# Substitutions in a minibinder against a Bacillus HTH deoR-type domain-containing protein

A glutamine on one of the target's strands gave this site its character, offering both hydrogen bonds and a surface to pack against, close to a patch of valine and isoleucine side chains. The target was an HTH deoR-type domain-containing protein from Bacillus, and a 66-residue minibinder faced it with two helices.

Target sequence: MLPIKRRQQILAWVKEEESLRISEISKRLNVSEMTVYRDIKPLVENGQVIKTAGGITLNKPKQQLGQLCVVCGKGAGSRLSVQIVKNDSQIEQFCCAHCAMLRYEKVKDDVSQIICRDFLLDTTISAKAAVFLLDTNLHLNCCEPQAIPFASEADARKFKKGFGGQLLSFDDAALLVQKTMKNNCCSLKT

Starting binder: PSKEEIYQEELDIALRHMASLRRRIARPGDSRRARRELRRRLRMYTQIARGLEDLLARVRRAIAAQ

That glutamine, target Gln113, met the binder's first helix, while the second helix lay across target Val85, Ile91 and Ile115. All structures, and every shift in binding, came from computation and were never checked by experiment. Each step was made from, and compared with, the best design so far, called the reference.

1. Changing tyrosine 45 to tryptophan greatly reduced predicted binding. On the second helix, Tyr45 had rested against target Val85 and Ile115, whereas the variant could not be placed reliably on the target. The larger double ring probably did not fit, and tyrosine stayed.

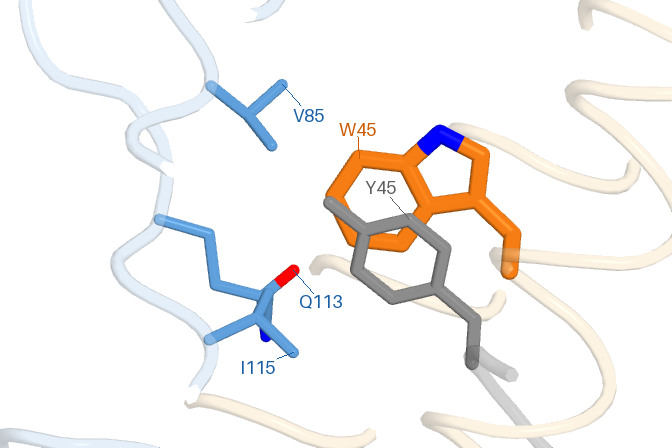
Tyrosine 45 to tryptophan, with the old side chain in gray, the new one in orange and target Val85, Gln113 and Ile115 in blue. Dashes in these pictures mark polar contacts in a single prediction; the text follows the consensus of the predictions, so the two can differ.

2. With glutamate 10 to arginine and arginine 41 to serine, the design was predicted to bind far worse and was dropped. Glu10 had hydrogen-bonded to target Gln113 and Ser126 and lain against Lys128, while binder Arg41 had touched target Ile91. No dependable arrangement remained. A positive charge beside Lys128 may have been unfavorable, but either substitution could have contributed.

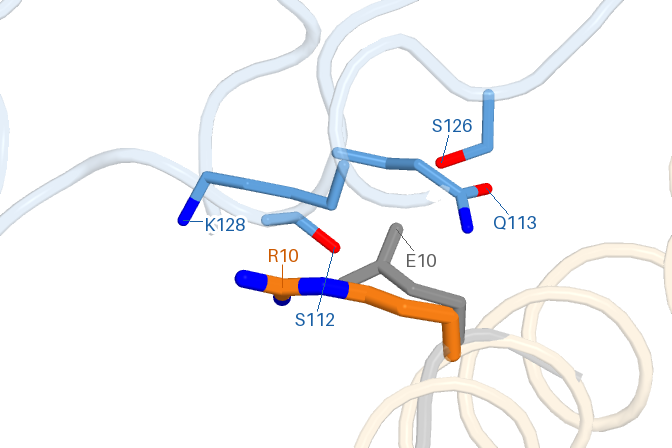
Glutamate 10 to arginine, overlaid on the earlier pose, with target Ser112, Gln113, Ser126 and Lys128.

3. Isoleucine 13 to histidine and isoleucine 48 to histidine together had a strongly negative predicted effect. Ile13 had leaned on target Gln113, and Ile48 on target Ile115 and Thr124; afterwards the binder's position was uncertain. Polar rings were plausibly poor replacements for nonpolar packing, and neither was kept.

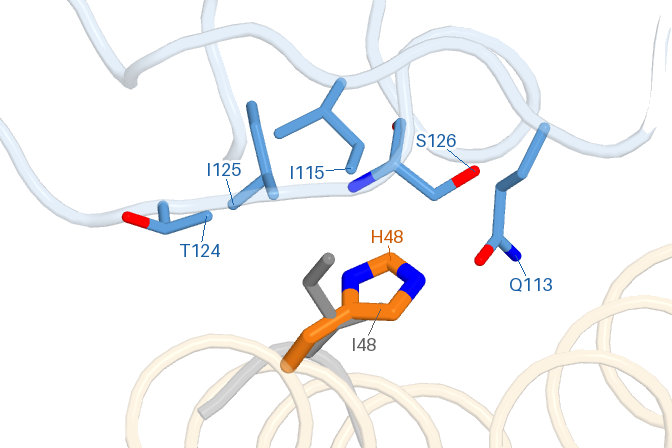
Isoleucine 48 to histidine, overlaid on the earlier pose, near target Gln113, Ile115 and Thr124.

4. After alanine 14 to asparagine, the modelled interface improved. Ala14, on the first helix, had scarcely reached target Gln113, but the longer amide hydrogen-bonded to it. The binder also shifted, bringing Tyr7 against target Ser126 and letting Tyr45 bond to the backbone of target Ser89, so the benefit may have been spread across the site. This variant became the reference.

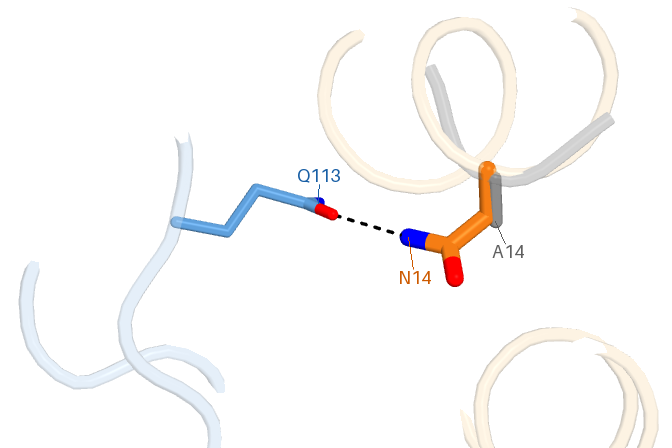
Alanine 14 to asparagine beside target Gln113, with the old binder superimposed on the new pose.

5. Leucine 55 to glutamate greatly improved predicted binding and was carried forward. Both side chains packed against target Ile125 from the second helix. Elsewhere, binder Tyr7 gained contact with Ile125 and a hydrogen bond to the backbone of target Ser126, while binder Glu10 lost a bond to Gln113. Glutamate can pack with its stem and leave its charge in water, but the gain may have owed more to the new seating of Tyr7.

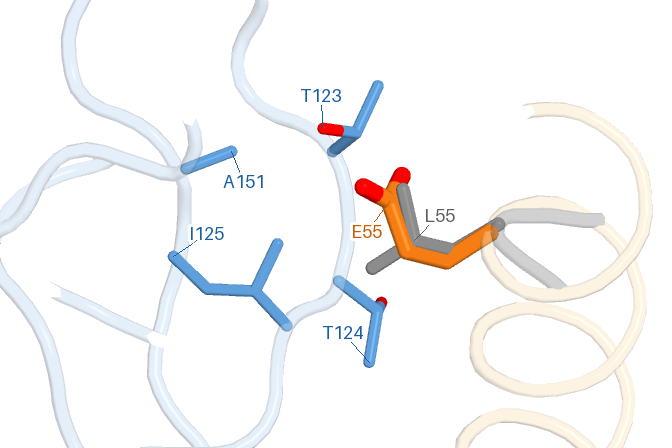
Leucine 55 to glutamate near target Thr123, Thr124, Ile125 and Ala151, with the old binder superimposed on the new pose.

6. Isoleucine 48 to phenylalanine left predicted binding essentially unchanged. The ring met the same target residues, Gln83 and Ile115. Binder Leu21 and Arg41 picked up contacts with target Ser89 and Ile91 respectively, while binder Leu52 left target Thr124. Position 48 seemed to accept a larger nonpolar group without profiting, and isoleucine remained.

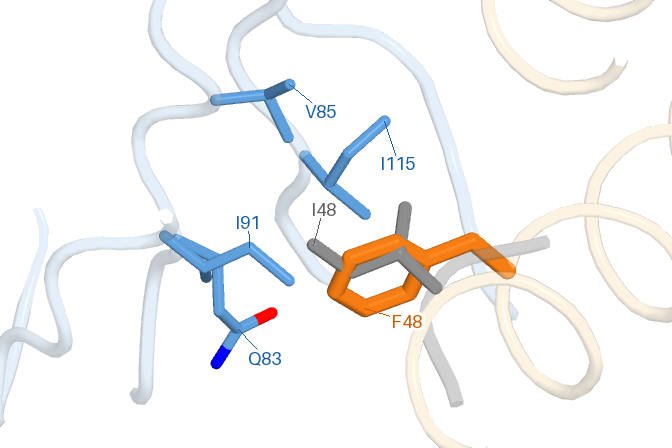
Isoleucine 48 to phenylalanine among target Gln83, Val85, Ile91 and Ile115.

7. For tyrosine 7 to isoleucine, the predicted effect was negative. Tyr7 had spanned target Ile125, Ser126 and Ala129 and bonded to the Ser126 backbone; isoleucine reached only Ala129. Other contacts came and went, including a new bond from binder Glu55 to that same backbone. These apparently could not make up for the ring's reach, so Tyr7 was retained.

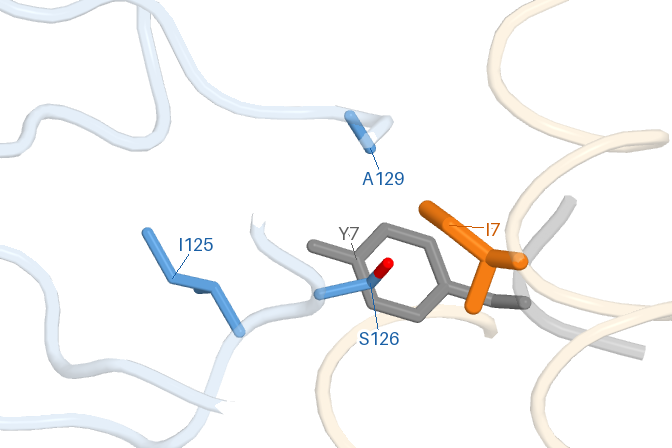
Tyrosine 7 to isoleucine, with target Ile125, Ser126 and Ala129.

8. Pairing lysine 3 to arginine with arginine 58 to leucine had a roughly neutral predicted effect. Arg3 kept the lysine's hydrogen bond to the backbone of target Ala151 and added another to that of Ala129, while binder Ile6 lost target Lys128. Position 58 went from grazing target Thr123 to having no lasting contact. An extra bond did not guarantee a gain, and the reference stood.

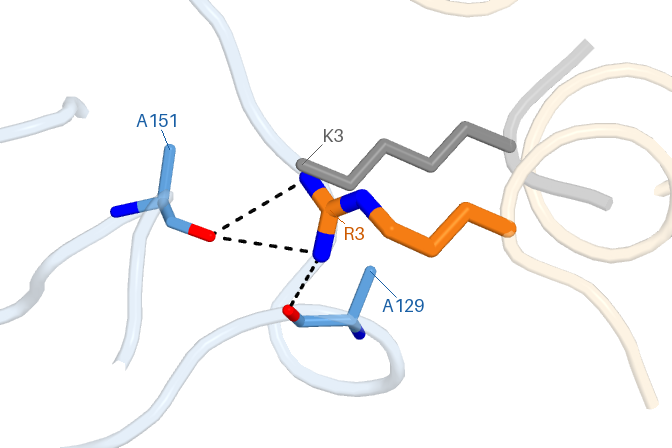
Lysine 3 to arginine beside target Ala129 and Ala151.

9. When arginine 40 to tyrosine was combined with glutamate 55 to tryptophan, the modelled interface deteriorated sharply. Arg40 had only brushed target Gln64, whereas Tyr40 packed against target Leu65 and bonded to its backbone. Trp55 kept target Ile125 and added Thr123 and Ala151. These richer contacts did not explain the decline, and the pair was discarded.

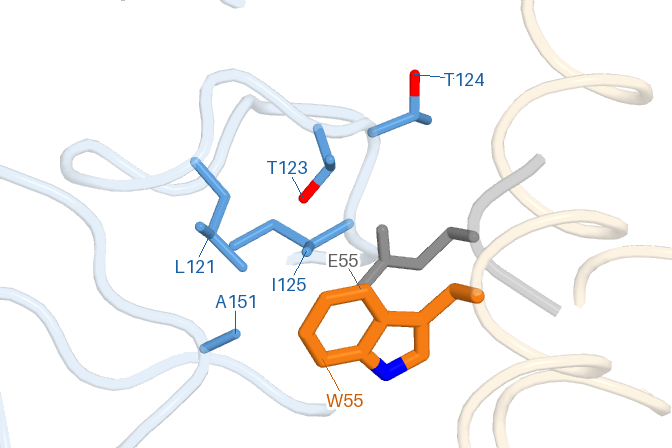
Glutamate 55 to tryptophan among target Leu121, Thr123, Thr124, Ile125 and Ala151.

10. Arginine 36 to asparagine with arginine 40 to tyrosine left predicted binding about level, and neither was adopted. Position 36 lost a salt bridge to target Glu18 and found no stable replacement, while Tyr40 just reached target Gln67. Since Tyr40 was tolerated here, Trp55 became the likelier cause of the previous step's decline, although it was never tested alone.

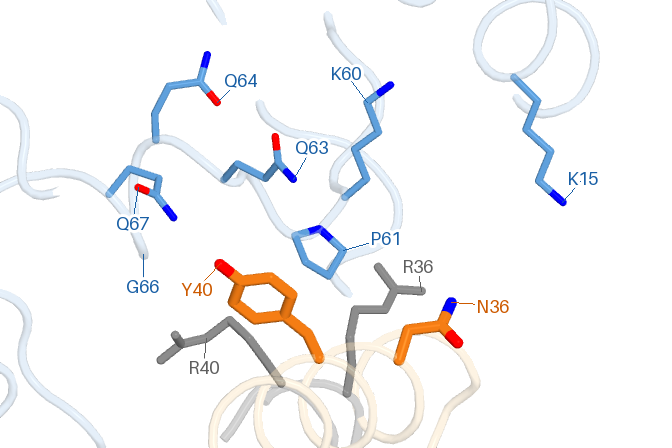
Arginine 36 to asparagine and arginine 40 to tyrosine, with target residues including Lys15, Gln64 and Gln67.

11. A variant carrying tyrosine 7 to phenylalanine and tyrosine 45 to leucine was predicted to bind about as well as the reference, which was kept. Phe7 still covered target Ile125 and Ala129, and Leu45 still met target Val85 and Ile91. The tyrosines' bonds to the target backbone disappeared, while binder Glu10 regained a bond to Gln113 and binder Leu21 reached target Ser89. The hydroxyls therefore looked dispensable in this combination.

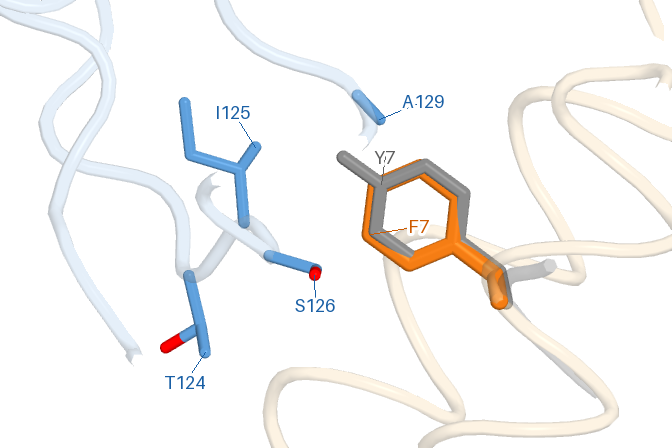
Tyrosine 7 to phenylalanine near target Thr124, Ile125, Ser126 and Ala129.

12. Glutamate 10 to asparagine, made with arginine 41 to phenylalanine, reduced predicted binding. Asn10 hydrogen-bonded to target Gln113 and Ser126 but, being uncharged, lost the salt bridge to Lys128. Phe41 kept the arginine's contact with target Gln90 and added Ile91. The missing charge pair was a plausible cause, though not an isolated one, and both substitutions were set aside.

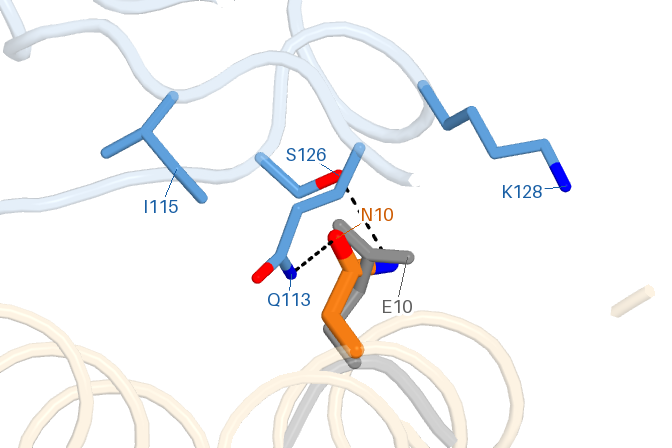
Glutamate 10 to asparagine, with target Gln113, Ile115, Ser126 and Lys128.

13. With isoleucine 6 to tyrosine, the design was predicted to bind worse. Ile6 had packed against target Lys128 and Ala129; tyrosine kept Ala129 and touched and hydrogen-bonded to Ser126. Meanwhile binder Glu10 lost its salt bridge, Lys3 its bond to target Ala151, and Leu52 its contact with target Thr124. The bulky ring seemed to unsettle more than it added, so Ile6 stayed.

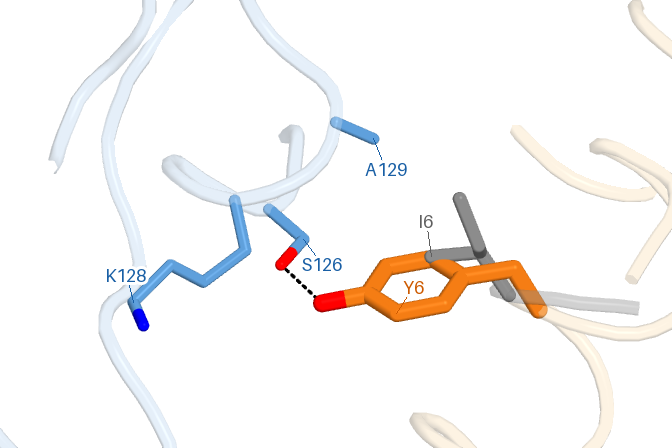
Isoleucine 6 to tyrosine beside target Ser126, Lys128 and Ala129.

14. Arginine 58 to glutamate made no appreciable difference to predicted binding and was not taken forward. Late in the second helix, Arg58 had hardly touched target Thr123, and glutamate found no consistent partner. The position was probably too peripheral for even a charge reversal to matter.

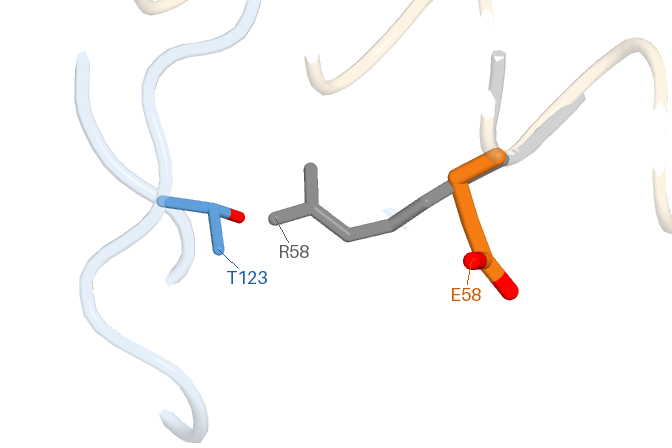
Arginine 58 to glutamate near target Thr123.

15. Lysine 3 to aspartate plus isoleucine 13 to valine left the modelled interface about as favorable as before. Asp3 lost the bond to the backbone of target Ala151 and only skimmed Ala129, while the smaller Val13 still lay against target Gln113. The bond from position 3 thus appeared to count for little. The reference was unchanged.

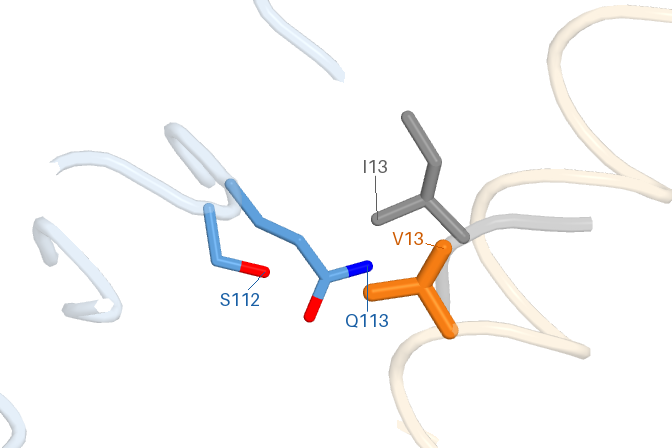
Isoleucine 13 to valine, with target Ser112 and Gln113.

16. For isoleucine 13 to valine alongside arginine 41 to methionine, the predicted effect was close to neutral. Position 13 stayed against target Gln113 and position 41 against target Gln90. Methionine presumably stood in for arginine's hydrocarbon stem, suggesting that this contact needed no positive charge. Neither substitution was retained.

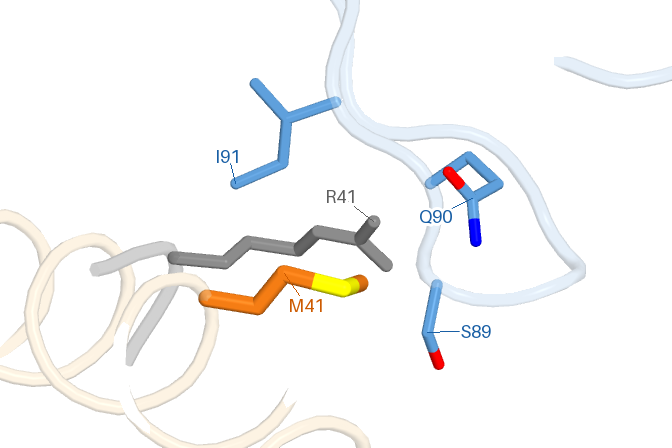
Arginine 41 to methionine beside target Ser89, Gln90 and Ile91.

17. Asparagine 14 to alanine together with tyrosine 45 to methionine improved predicted binding, giving a new reference. Ala14 gave up the hydrogen bond to target Gln113, and Met45 kept target Val85 and Ile91 but released Ser89. Binder Leu21 now packed against Ser89 and Arg24 bonded to the backbone of target Asp88, while binder Ile6 lost target Lys128. A flexible methionine may have let the helices settle differently, but the credit belonged to the pair.

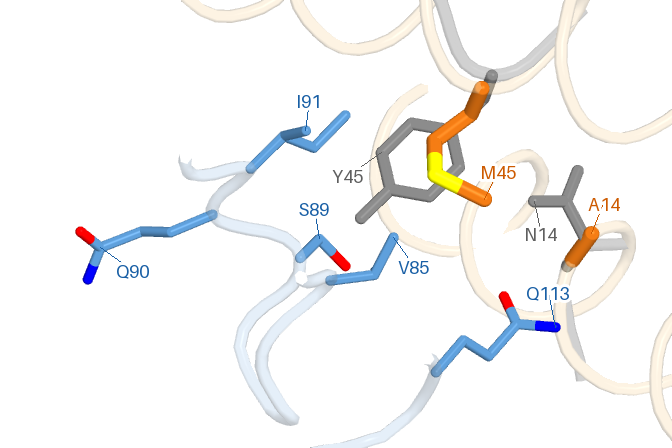
Tyrosine 45 to methionine and asparagine 14 to alanine, with target Val85, Ser89, Gln90, Ile91 and Gln113.

18. After arginine 40 to glutamine and arginine 41 to aspartate, predicted binding was much the same, and the reference held. Position 40, previously without a regular partner, grazed target Gln67. Position 41 moved from target Gln90 to Ile91, and binder Met44 from target Gln93 to Gln83. These looked like exchanges between contacts of similar value.

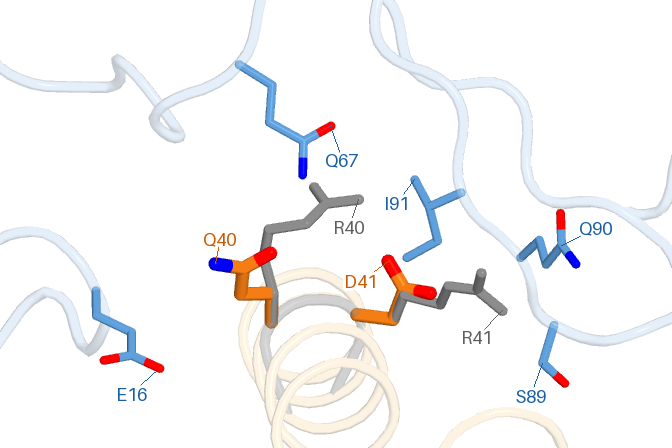
Arginine 40 to glutamine and arginine 41 to aspartate near target Gln67, Gln90 and Ile91, with the old binder superimposed on the new pose.

The best design overall came from step 17. It had a confidently modelled interface and was predicted to bind far better than the start. Because position 14 had returned to alanine, it differed only by tyrosine 45 to methionine and leucine 55 to glutamate.

Final binder: PSKEEIYQEELDIALRHMASLRRRIARPGDSRRARRELRRRLRMMTQIARGLEDELARVRRAIAAQ

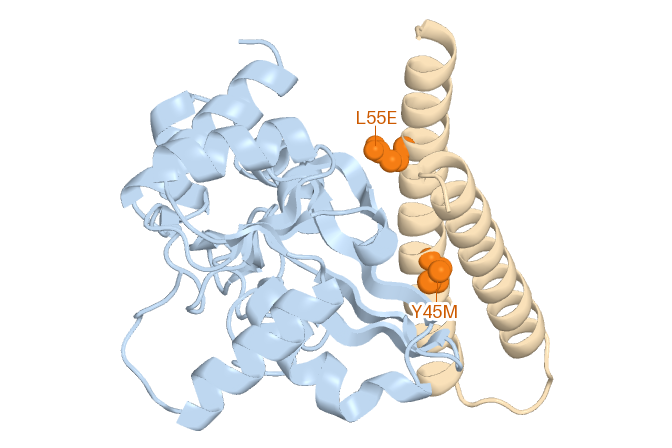
The final complex, with the target in pale blue, the binder in pale orange and side chains that differ from the start as orange spheres.

On the binder's first helix, the predictions favored an aromatic ring at position 7 across target Ile125 and Ala129, with the hydroxyl apparently optional. They also favored designs that kept Glu10, which linked target Gln113, Ser126 and Lys128, and preferred isoleucine to tyrosine at position 6. Isoleucine or valine suited position 13 against Gln113. Binder His17, Leu21 and Arg24 extended the interface around target Asp88 and Ser89, although they were never varied.

On the second helix, the predictions favored nonpolar packing over the target's strands: methionine at position 45, in company with Ala14, against target Val85 and Ile91, and isoleucine or phenylalanine at position 48 against target Gln83 and Ile115. At position 55, beside target Ile125, glutamate was strongly preferred to leucine. Across the binder, positions 3, 36, 40, 41 and 58 tolerated changes of charge.

The predictions argued against tryptophan at position 45 and isoleucine at position 7. Less certainly, since these came in pairs, they disfavored tryptophan at 55, histidines at 13 and 48, and loss of the negative charge at 10. Added contacts alone were a poor guide, and the favored designs were those whose side chains fitted while preserving the packing of residue 7 and the salt bridge of Glu10.